The target is a protein annotated as transketolase, and the sequence here may be only one domain of it. The binding site lies near its C-terminal end, on helices and a connecting loop.

Target sequence: MPKAIDLSTVSPERAARLLRNREQKKREYERRKEVIRARAKAWREANPDKEREFGRAWREANPERAAANKRADYERHRERRLANQARRDEDLTDAVVRSRVAHQGVDLGLTSRDIPDEVLPLFRTQMLIKRELRKQKAAS

The starting design is a 71-residue minibinder that meets the site with two helices: SKLKEKIRRLWYKMGKKNNKILQKELDELEEEIESDDDDEEKKKALKTLRKMLEKSEKVIDKSEKEMKKQQ

Backbone model:
């Protein structure tokens, strides 16, 4: 391994030069990583059948890692689904609630405007319960 | 007005019917989930839903009592 120079053992002018060189090498490394990623991406886009073949071969050679990746992907998707549901729950405005429960009053000639404001929290709660029940049924 | 009060009672009656339907669905799902530790998060979610449903029932019961006093 090349010996790292201790900056406290050299003159201030030499230390400044060494720090500039280190920063330049770091920037060159980052540019090179971007070029390599771009070439790899272009190859995958030009060779979709080979990309699928290499992926399958890797999963066959690395079954424990493939299973771990599958579990991690499932957990990331699960978190995303829960966050989306929480956001939708916040979107249940009075207008949305009125619109969705108005059907229950159609046979009586009632419209969504006939739903009293004080009952809207009740219907909103019922809609949230129903959404969660459907979610739990789907998650086997 | 008397018409508005009748309309209000109809909507609370619909809310009560909805709660009974949700109660049945919750009871059925709880029965299906008898698995052990793998269902702990689902059991916690159902417990929360039970509490929300109980709060909804209390709101309806309170409103029914208030409407009886106005008769």
């Amino acid at each position: 391994m090349p010996k790292a120079i201790d900056l406290s053992t050299v003159s201030p002018e030499r230390a400044a030069r060494l720090l500039r060189n280190r920063e330049q090498k770091k920037r060159e490394y980052e540019r090179r990583k971007e070029v390599i990623r771009a070439r790899a991406k272009a190859w995958r886009e030009a060779n979709p059948d080979k990309e699928r073949e290499f992926g399958r071969a890797w999963r066959e050679a690395n079954p424990e890692r493939a299973a771990a990746n599958k579990r991690a992907d499932y957990e990331r998707h699960r978190e995303r689904r829960l966050a989306n549901q929480a956001r939708r729950d916040e979107d249940l405005t009075d207008a949305v609630v009125r619109s969705r429960v108005a059907h229950q009053g159609v046979d009586l000639g009632l419209t969504s405007r006939d739903i009293p404001d004080e009952v809207l929290p009740l219907f909103r709660t019922q809609m949230l319960i129903k959404r969660e029940l459907r979610k739990q049924k789907a998650a086997s | 007005s008397k018409l508005k009060e009748k309309i209000r009672r109809l909507w609370y009656k619909m809310g009560k019917k909805n709660n009974k339907i949700l109660q049945k669905e919750l009871d059925e799902l709880e029965e299906e989930i008898e698995s052990d530790d793998d269902d702990e998060e689902k059991k916690k979610a159902l417990k929360t839903l039970r509490k929300m449903l109980e709060k909804s029932e209390k709101v309806i019961d309170k409103s029914e009592k208030e409407m009886k006093k106005q008769q």

Every structure and outcome below reflects a computed view of the interface, with nothing measured at the bench. Residues numbered up to 71 are the binder's, and those above 100 are the target's.

## Trial 1

Leu10 goes to Thr, Gly15 to Val and Ser56 to Ile. Beforehand, Leu10 rests on target Leu108, the Gly15 backbone hydrogen-bonds to Gln126, and Ser56 grazes Leu122 and Thr125. The predicted verdict is improved binding, and this becomes the working design.

Val15 keeps the backbone bond and adds packing against Leu122 and Phe123. Ile56 settles on Thr125, while Thr10 only skims Leu108 and Leu110. Added nonpolar contact probably helps, though no single edit can take the credit.

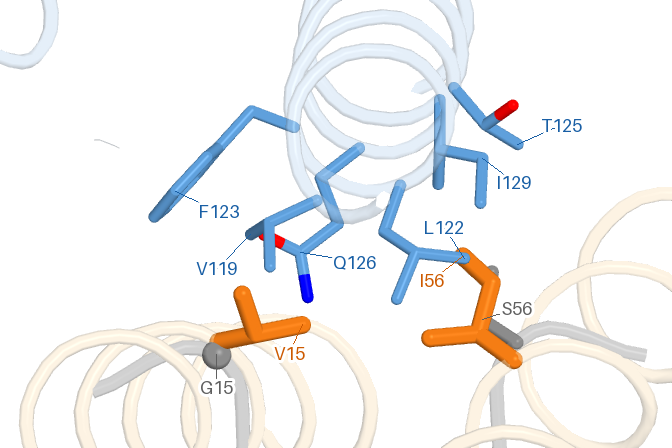
Gly15 to Val and Ser56 to Ile near target Leu122, Phe123, Thr125 and Gln126, with old side chains gray, new ones orange and target residues blue. In every panel, a dashed line is a polar contact in that particular model; the text counts only contacts that most of the models share.

## Trial 2

Asp27 goes to Ala, Lys42 to Arg and Met67 to Ile. Only Lys42 has a steady partner, lying against target Gln136 and bonding to its backbone. The bottom line is no expected change in binding, so the working design stays.

Arg42 adds hydrogen bonds to Gln136 and Ser140, perhaps too exposed to water to be worth much. Ala27 and Ile67 stay clear of the target.

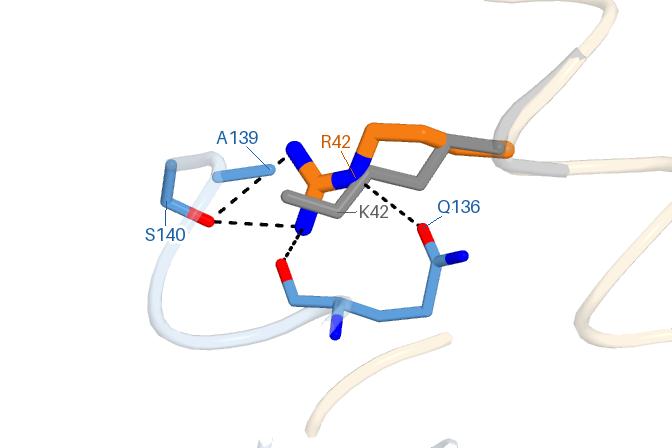
Lys42 to Arg beside target Gln136, Ala139 and Ser140.

## Trial 3

Arg8 goes to Trp, Thr10 to Leu and Tyr12 to Arg. Arg8 touches target Pro116 and forms a salt bridge with Glu118. Thr10 skims Leu108 and Leu110, and Tyr12 bonds to Glu118 and covers Val119. Once edited, the binder is predicted to grip more loosely than the working design, so the set is dropped.

Trp8 lies across Pro116, Glu118 and Val119, and Leu10 meets both leucines, but the salt bridge is gone and Arg12 finds no steady partner. The losses around Glu118 plausibly outweigh the new packing.

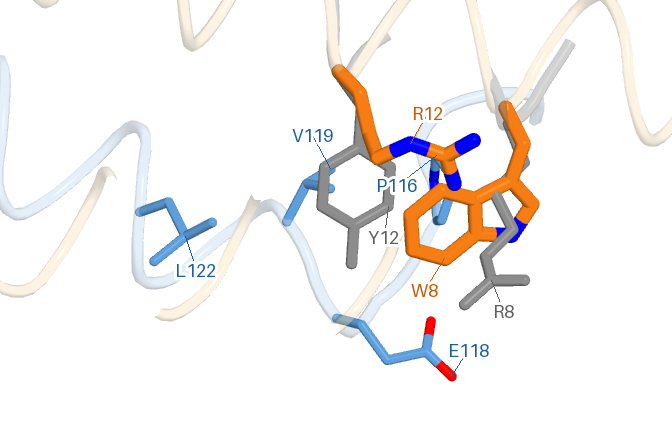
Arg8 to Trp and Tyr12 to Arg near target Pro116, Glu118 and Val119.

## Trial 4

Leu29, which brushes target Leu133, Gln136 and Lys137, goes to Gln. With this edit in place, predicted affinity holds, and Leu29 stays. Gln29 bonds to the Leu133 backbone and leans on Lys137, possibly just repaying the cost of taking its amide out of water.

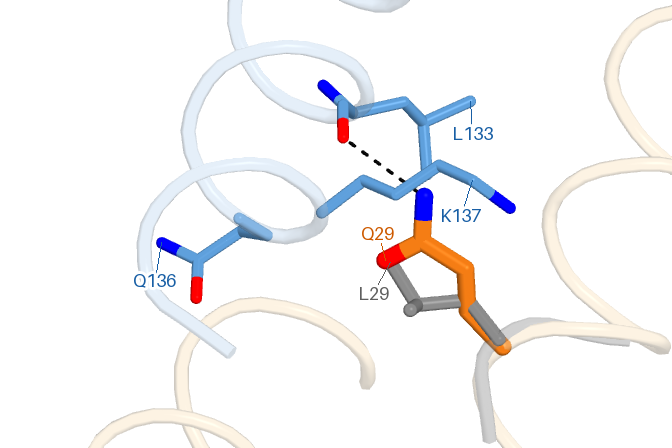
Leu29 to Gln beside target Leu133, Gln136 and Lys137.

## Trial 5

Leu49, seated against target Ile129, Glu132 and Leu133, goes to Val. The modelled interface is likely on a par with the working design's, and the edit is not kept. Valine reaches the same partners, which may explain why the shorter side chain suffices.

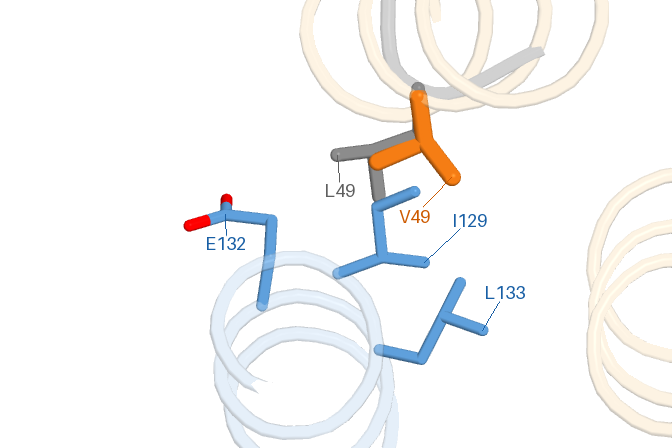
Leu49 to Val against target Ile129, Glu132 and Leu133.

## Trial 6

Lys2, which has no lasting target contact, goes to Arg. Carrying this edit, the computed complex appears as stable as before, so Lys2 remains. Arg2 keeps the positive charge and likewise leaves the target alone.

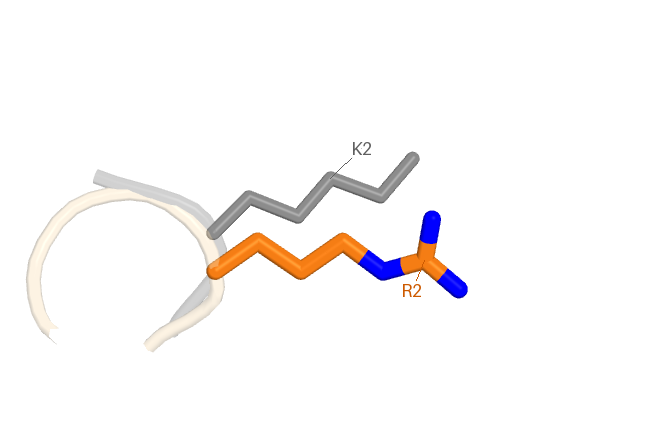
Lys2 to Arg, with no target residue close enough to draw.

## Trial 7

Met14, resting on target Gln104, goes to Leu. The verdict is unchanged predicted binding, and the working design stands. Leu14 also rests on Gln104, so either nonpolar side chain seems adequate. Elsewhere, Asn18 gains a hydrogen bond to Gln104 and Tyr12 loses its bond to Glu118.

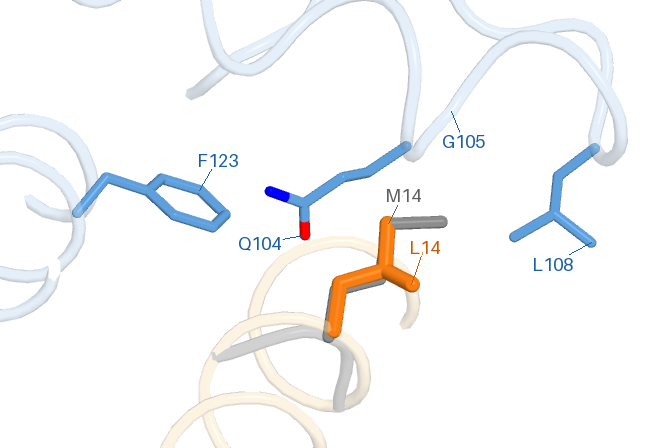
Met14 to Leu near target Gln104, Gly105, Leu108 and Phe123.

## Trial 8

Leu49 goes to Phe, at the position facing target Ile129, Glu132 and Leu133. In short, modelled binding is unaffected, and leucine stays. The ring keeps those partners, although Leu22 loses touch with Ile129. Together with trial 5, this suggests that position 49 accepts nonpolar side chains of quite different sizes.

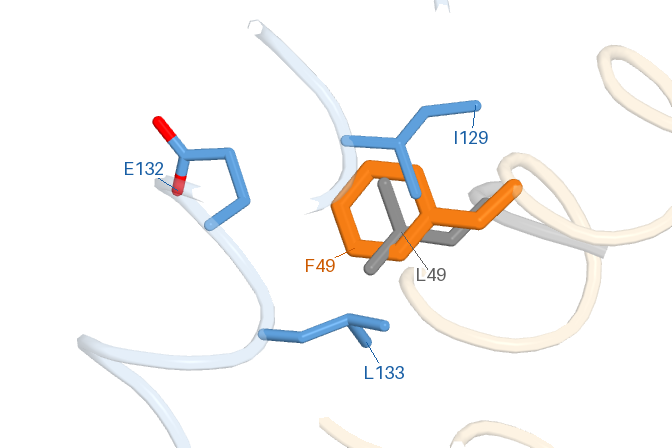
Leu49 to Phe against target Ile129, Glu132 and Leu133.

## Trial 9

Asp61, with no steady target partner, goes to Leu. The edited binder is expected to grip about as tightly as the working design, which is retained. Leu61 does not engage the target either, probably why losing the charge matters little.

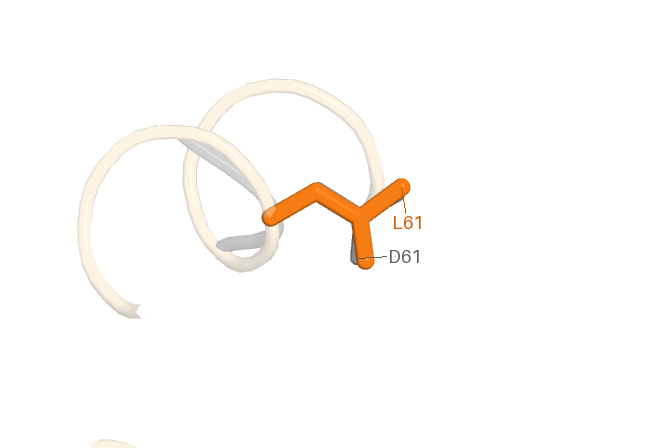
Asp61 to Leu, with no target residue near enough to show.

## Trial 10

Met14 goes to Ser, Asn18 to Ser and Lys42 to Met. Met14 touches target Gln104, Asn18 bonds to Gln126, and Lys42 bonds to the Gln136 backbone. With these edits in the binder, computed affinity holds level, and none is carried forward.

Both serines hydrogen-bond to Gln104, and Met42 lies against Gln136 and Ser140. Trp11 and Tyr12 lose hydrogen bonds, so gains and losses may cancel.

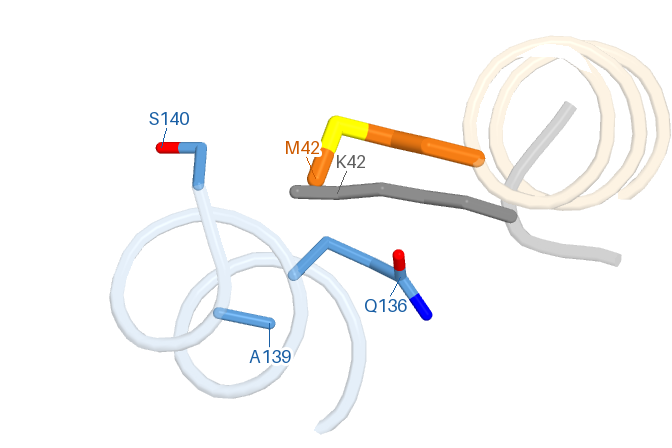
Lys42 to Met beside target Gln136, Ala139 and Ser140.

## Trial 11

Glu25, in glancing contact with target Leu133, goes to Asp. The predicted interface likely matches the working design's, so Glu25 stays. Asp25 has the same charge and the same faint contact, apparently changing little for the target.

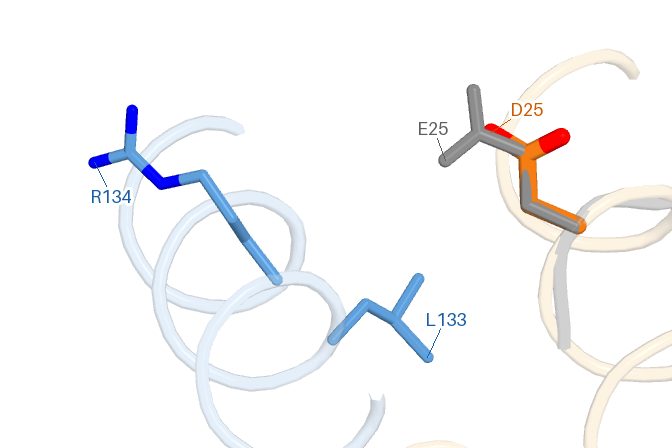
Glu25 to Asp near target Leu133 and Arg134.

## Trial 12

Arg8 goes to Tyr, Leu22 to Ala and Met52 to Trp. Arg8 pairs with target Glu118 and touches Pro116, Leu22 sits among Gln126, Ile129 and Lys130, and Met52 meets Ile129. The modelled complex appears less stable than with the working design, and the edits are discarded.

Tyr8 replaces the salt bridge with a hydrogen bond, Ala22 hardly reaches Ile129 and Leu133, and Trp52 still meets Ile129. Tyr12 also lets go of Glu118. The lost charge pairing, the lost leucine packing or both could be responsible.

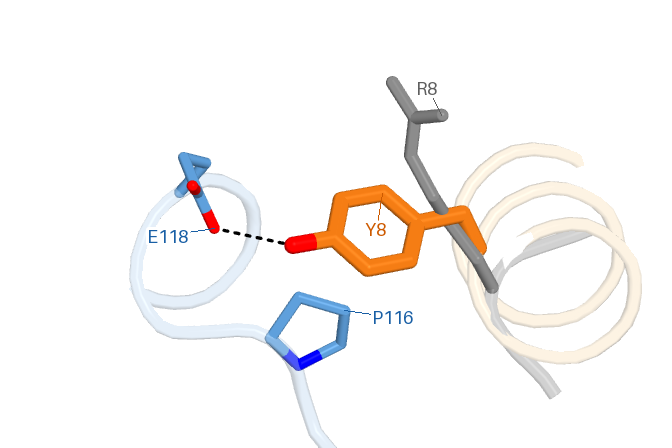
Arg8 to Tyr beside target Pro116 and Glu118.

## Trial 13

Asn18, hydrogen-bonded to target Gln126, goes to Asp. The computed verdict is improved binding, and Asp18 joins the working design.

Asp18 bonds to Gln104 instead, while Trp11 loses contact with Asp114. The new bond alone does not explain the gain, since Ser18 and Asn18 also reach Gln104 in earlier trials that show no benefit. A charged carboxylate may accept a stronger hydrogen bond, or may suit a target rich in Arg and Lys.

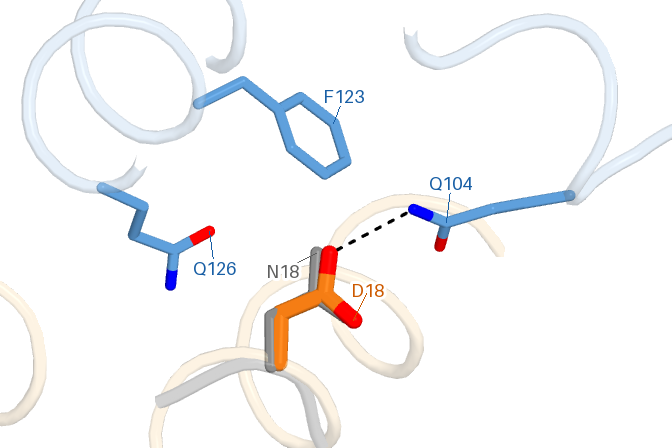
Asn18 to Asp near target Gln104, Phe123 and Gln126.

## Trial 14

Leu29, now resting on target Lys137, again goes to Gln. The upshot is no predicted effect on binding, and Leu29 is retained. Gln29 bonds to the Leu133 backbone and lies against Leu133 and Lys137. As in trial 4, a polar contact here seems to add little.

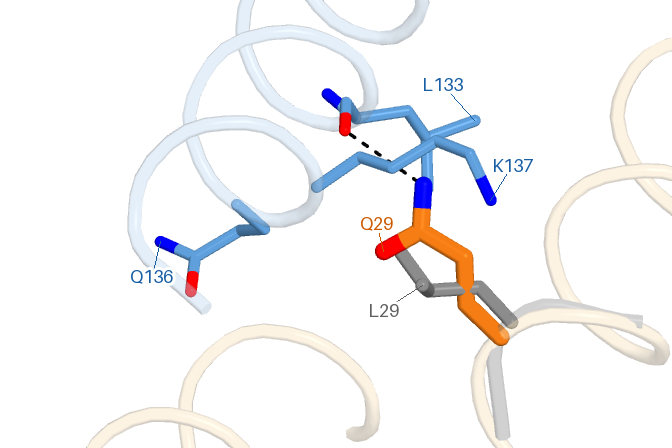
Leu29 to Gln near target Leu133, Gln136 and Lys137, with the old binder laid onto the new pose.

## Trial 15

Leu22 goes to Phe, Leu26 to Tyr and Ile56 to Met. Leu22 contacts target Gln126, Ile129 and Lys130, Leu26 covers Leu133, and Ile56 meets Thr125. With these edits, the binder is predicted to grip far more loosely than the working design, and all are rejected.

Phe22 extends to Leu133 and Met56 to Leu122 and Gln126, but Tyr26 only grazes Leu133. Asn19 loses its bond to Gln126, and Leu46 leaves Gln136. The bulkier rings may upset the fit between helices, though the edits cannot be judged separately.

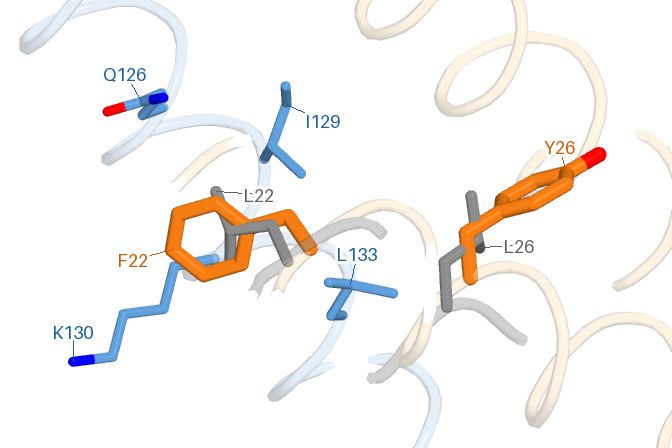
Leu22 to Phe and Leu26 to Tyr along target Gln126, Ile129, Lys130 and Leu133.

## Trial 16

Glu25 goes to Ile, Lys42 to Asn and Leu53 to Phe. Glu25 brushes target Leu133, Lys42 now lies on Gln136 and bonds to Ser140, and Leu53 sits against Ile129. Predicted affinity falls sharply, so the working design is unchanged.

Ile25 gains packing on Leu133 and Phe53 stays on Ile129, but Asn42 scarcely reaches Gln136. Leu46 also slips off Gln136, and Tyr12 off Glu118. Crowding at position 53 or a weaker hold near Gln136 could contribute, but the contacts do not clearly explain so large a drop.

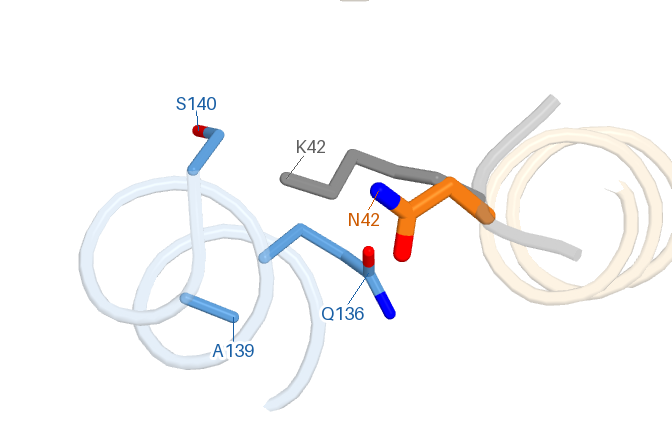
Lys42 to Asn beside target Gln136, Ala139 and Ser140.

## Final design

The best design overall comes from trial 13: SKLKEKIRRTWYKMVKKDNKILQKELDELEEEIESDDDDEEKKKALKTLRKMLEKIEKVIDKSEKEMKKQQ

It carries Leu10 to Thr, Gly15 to Val, Asn18 to Asp and Ser56 to Ile. Its predicted binding is far better than the starting design's, and its interface is modelled with confidence.

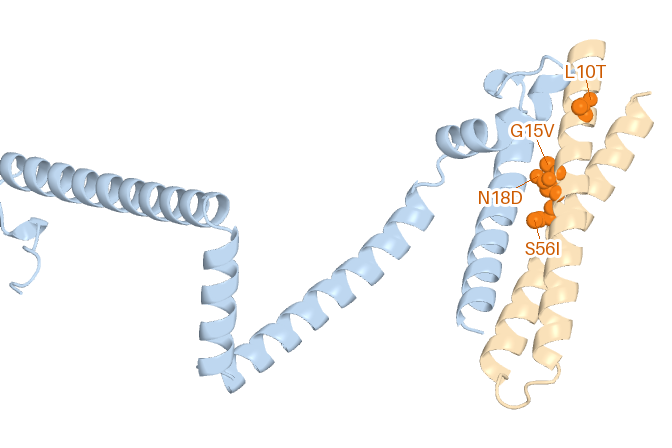
The final complex, with the target pale blue, the binder pale orange and side chains that differ from the start as orange spheres.

## What this target wants

The predictions favor a nonpolar binder face with well-placed polar partners. On the first helix, Ile7 and Trp11, neither of them varied, cover the target loop around Leu110. Compact Val15 meets Leu122 and Phe123, while Leu22 and Leu26 follow the target helix from Gln126 to Leu133. On the second, Leu49, Met52 and Leu53 gather around Ile129, with branched Ile56 on Thr125. Position 49 tolerates both Val and Phe.

The favored polar arrangement has positive Arg8 opposite Glu118, aromatic Tyr12 alongside it, acidic Asp18 at Gln104 and the Asn19 amide at Gln126. Long side chains at position 42 keep contact with Gln136.

The predictions disfavor combinations that remove the Arg8 salt bridge, shrink Leu22, or put aromatic rings at positions 22, 26 or 53, though each warning rests on grouped edits. Changes away from the interface and extra hydrogen bonds from positions 29 and 42 bring no predicted gain.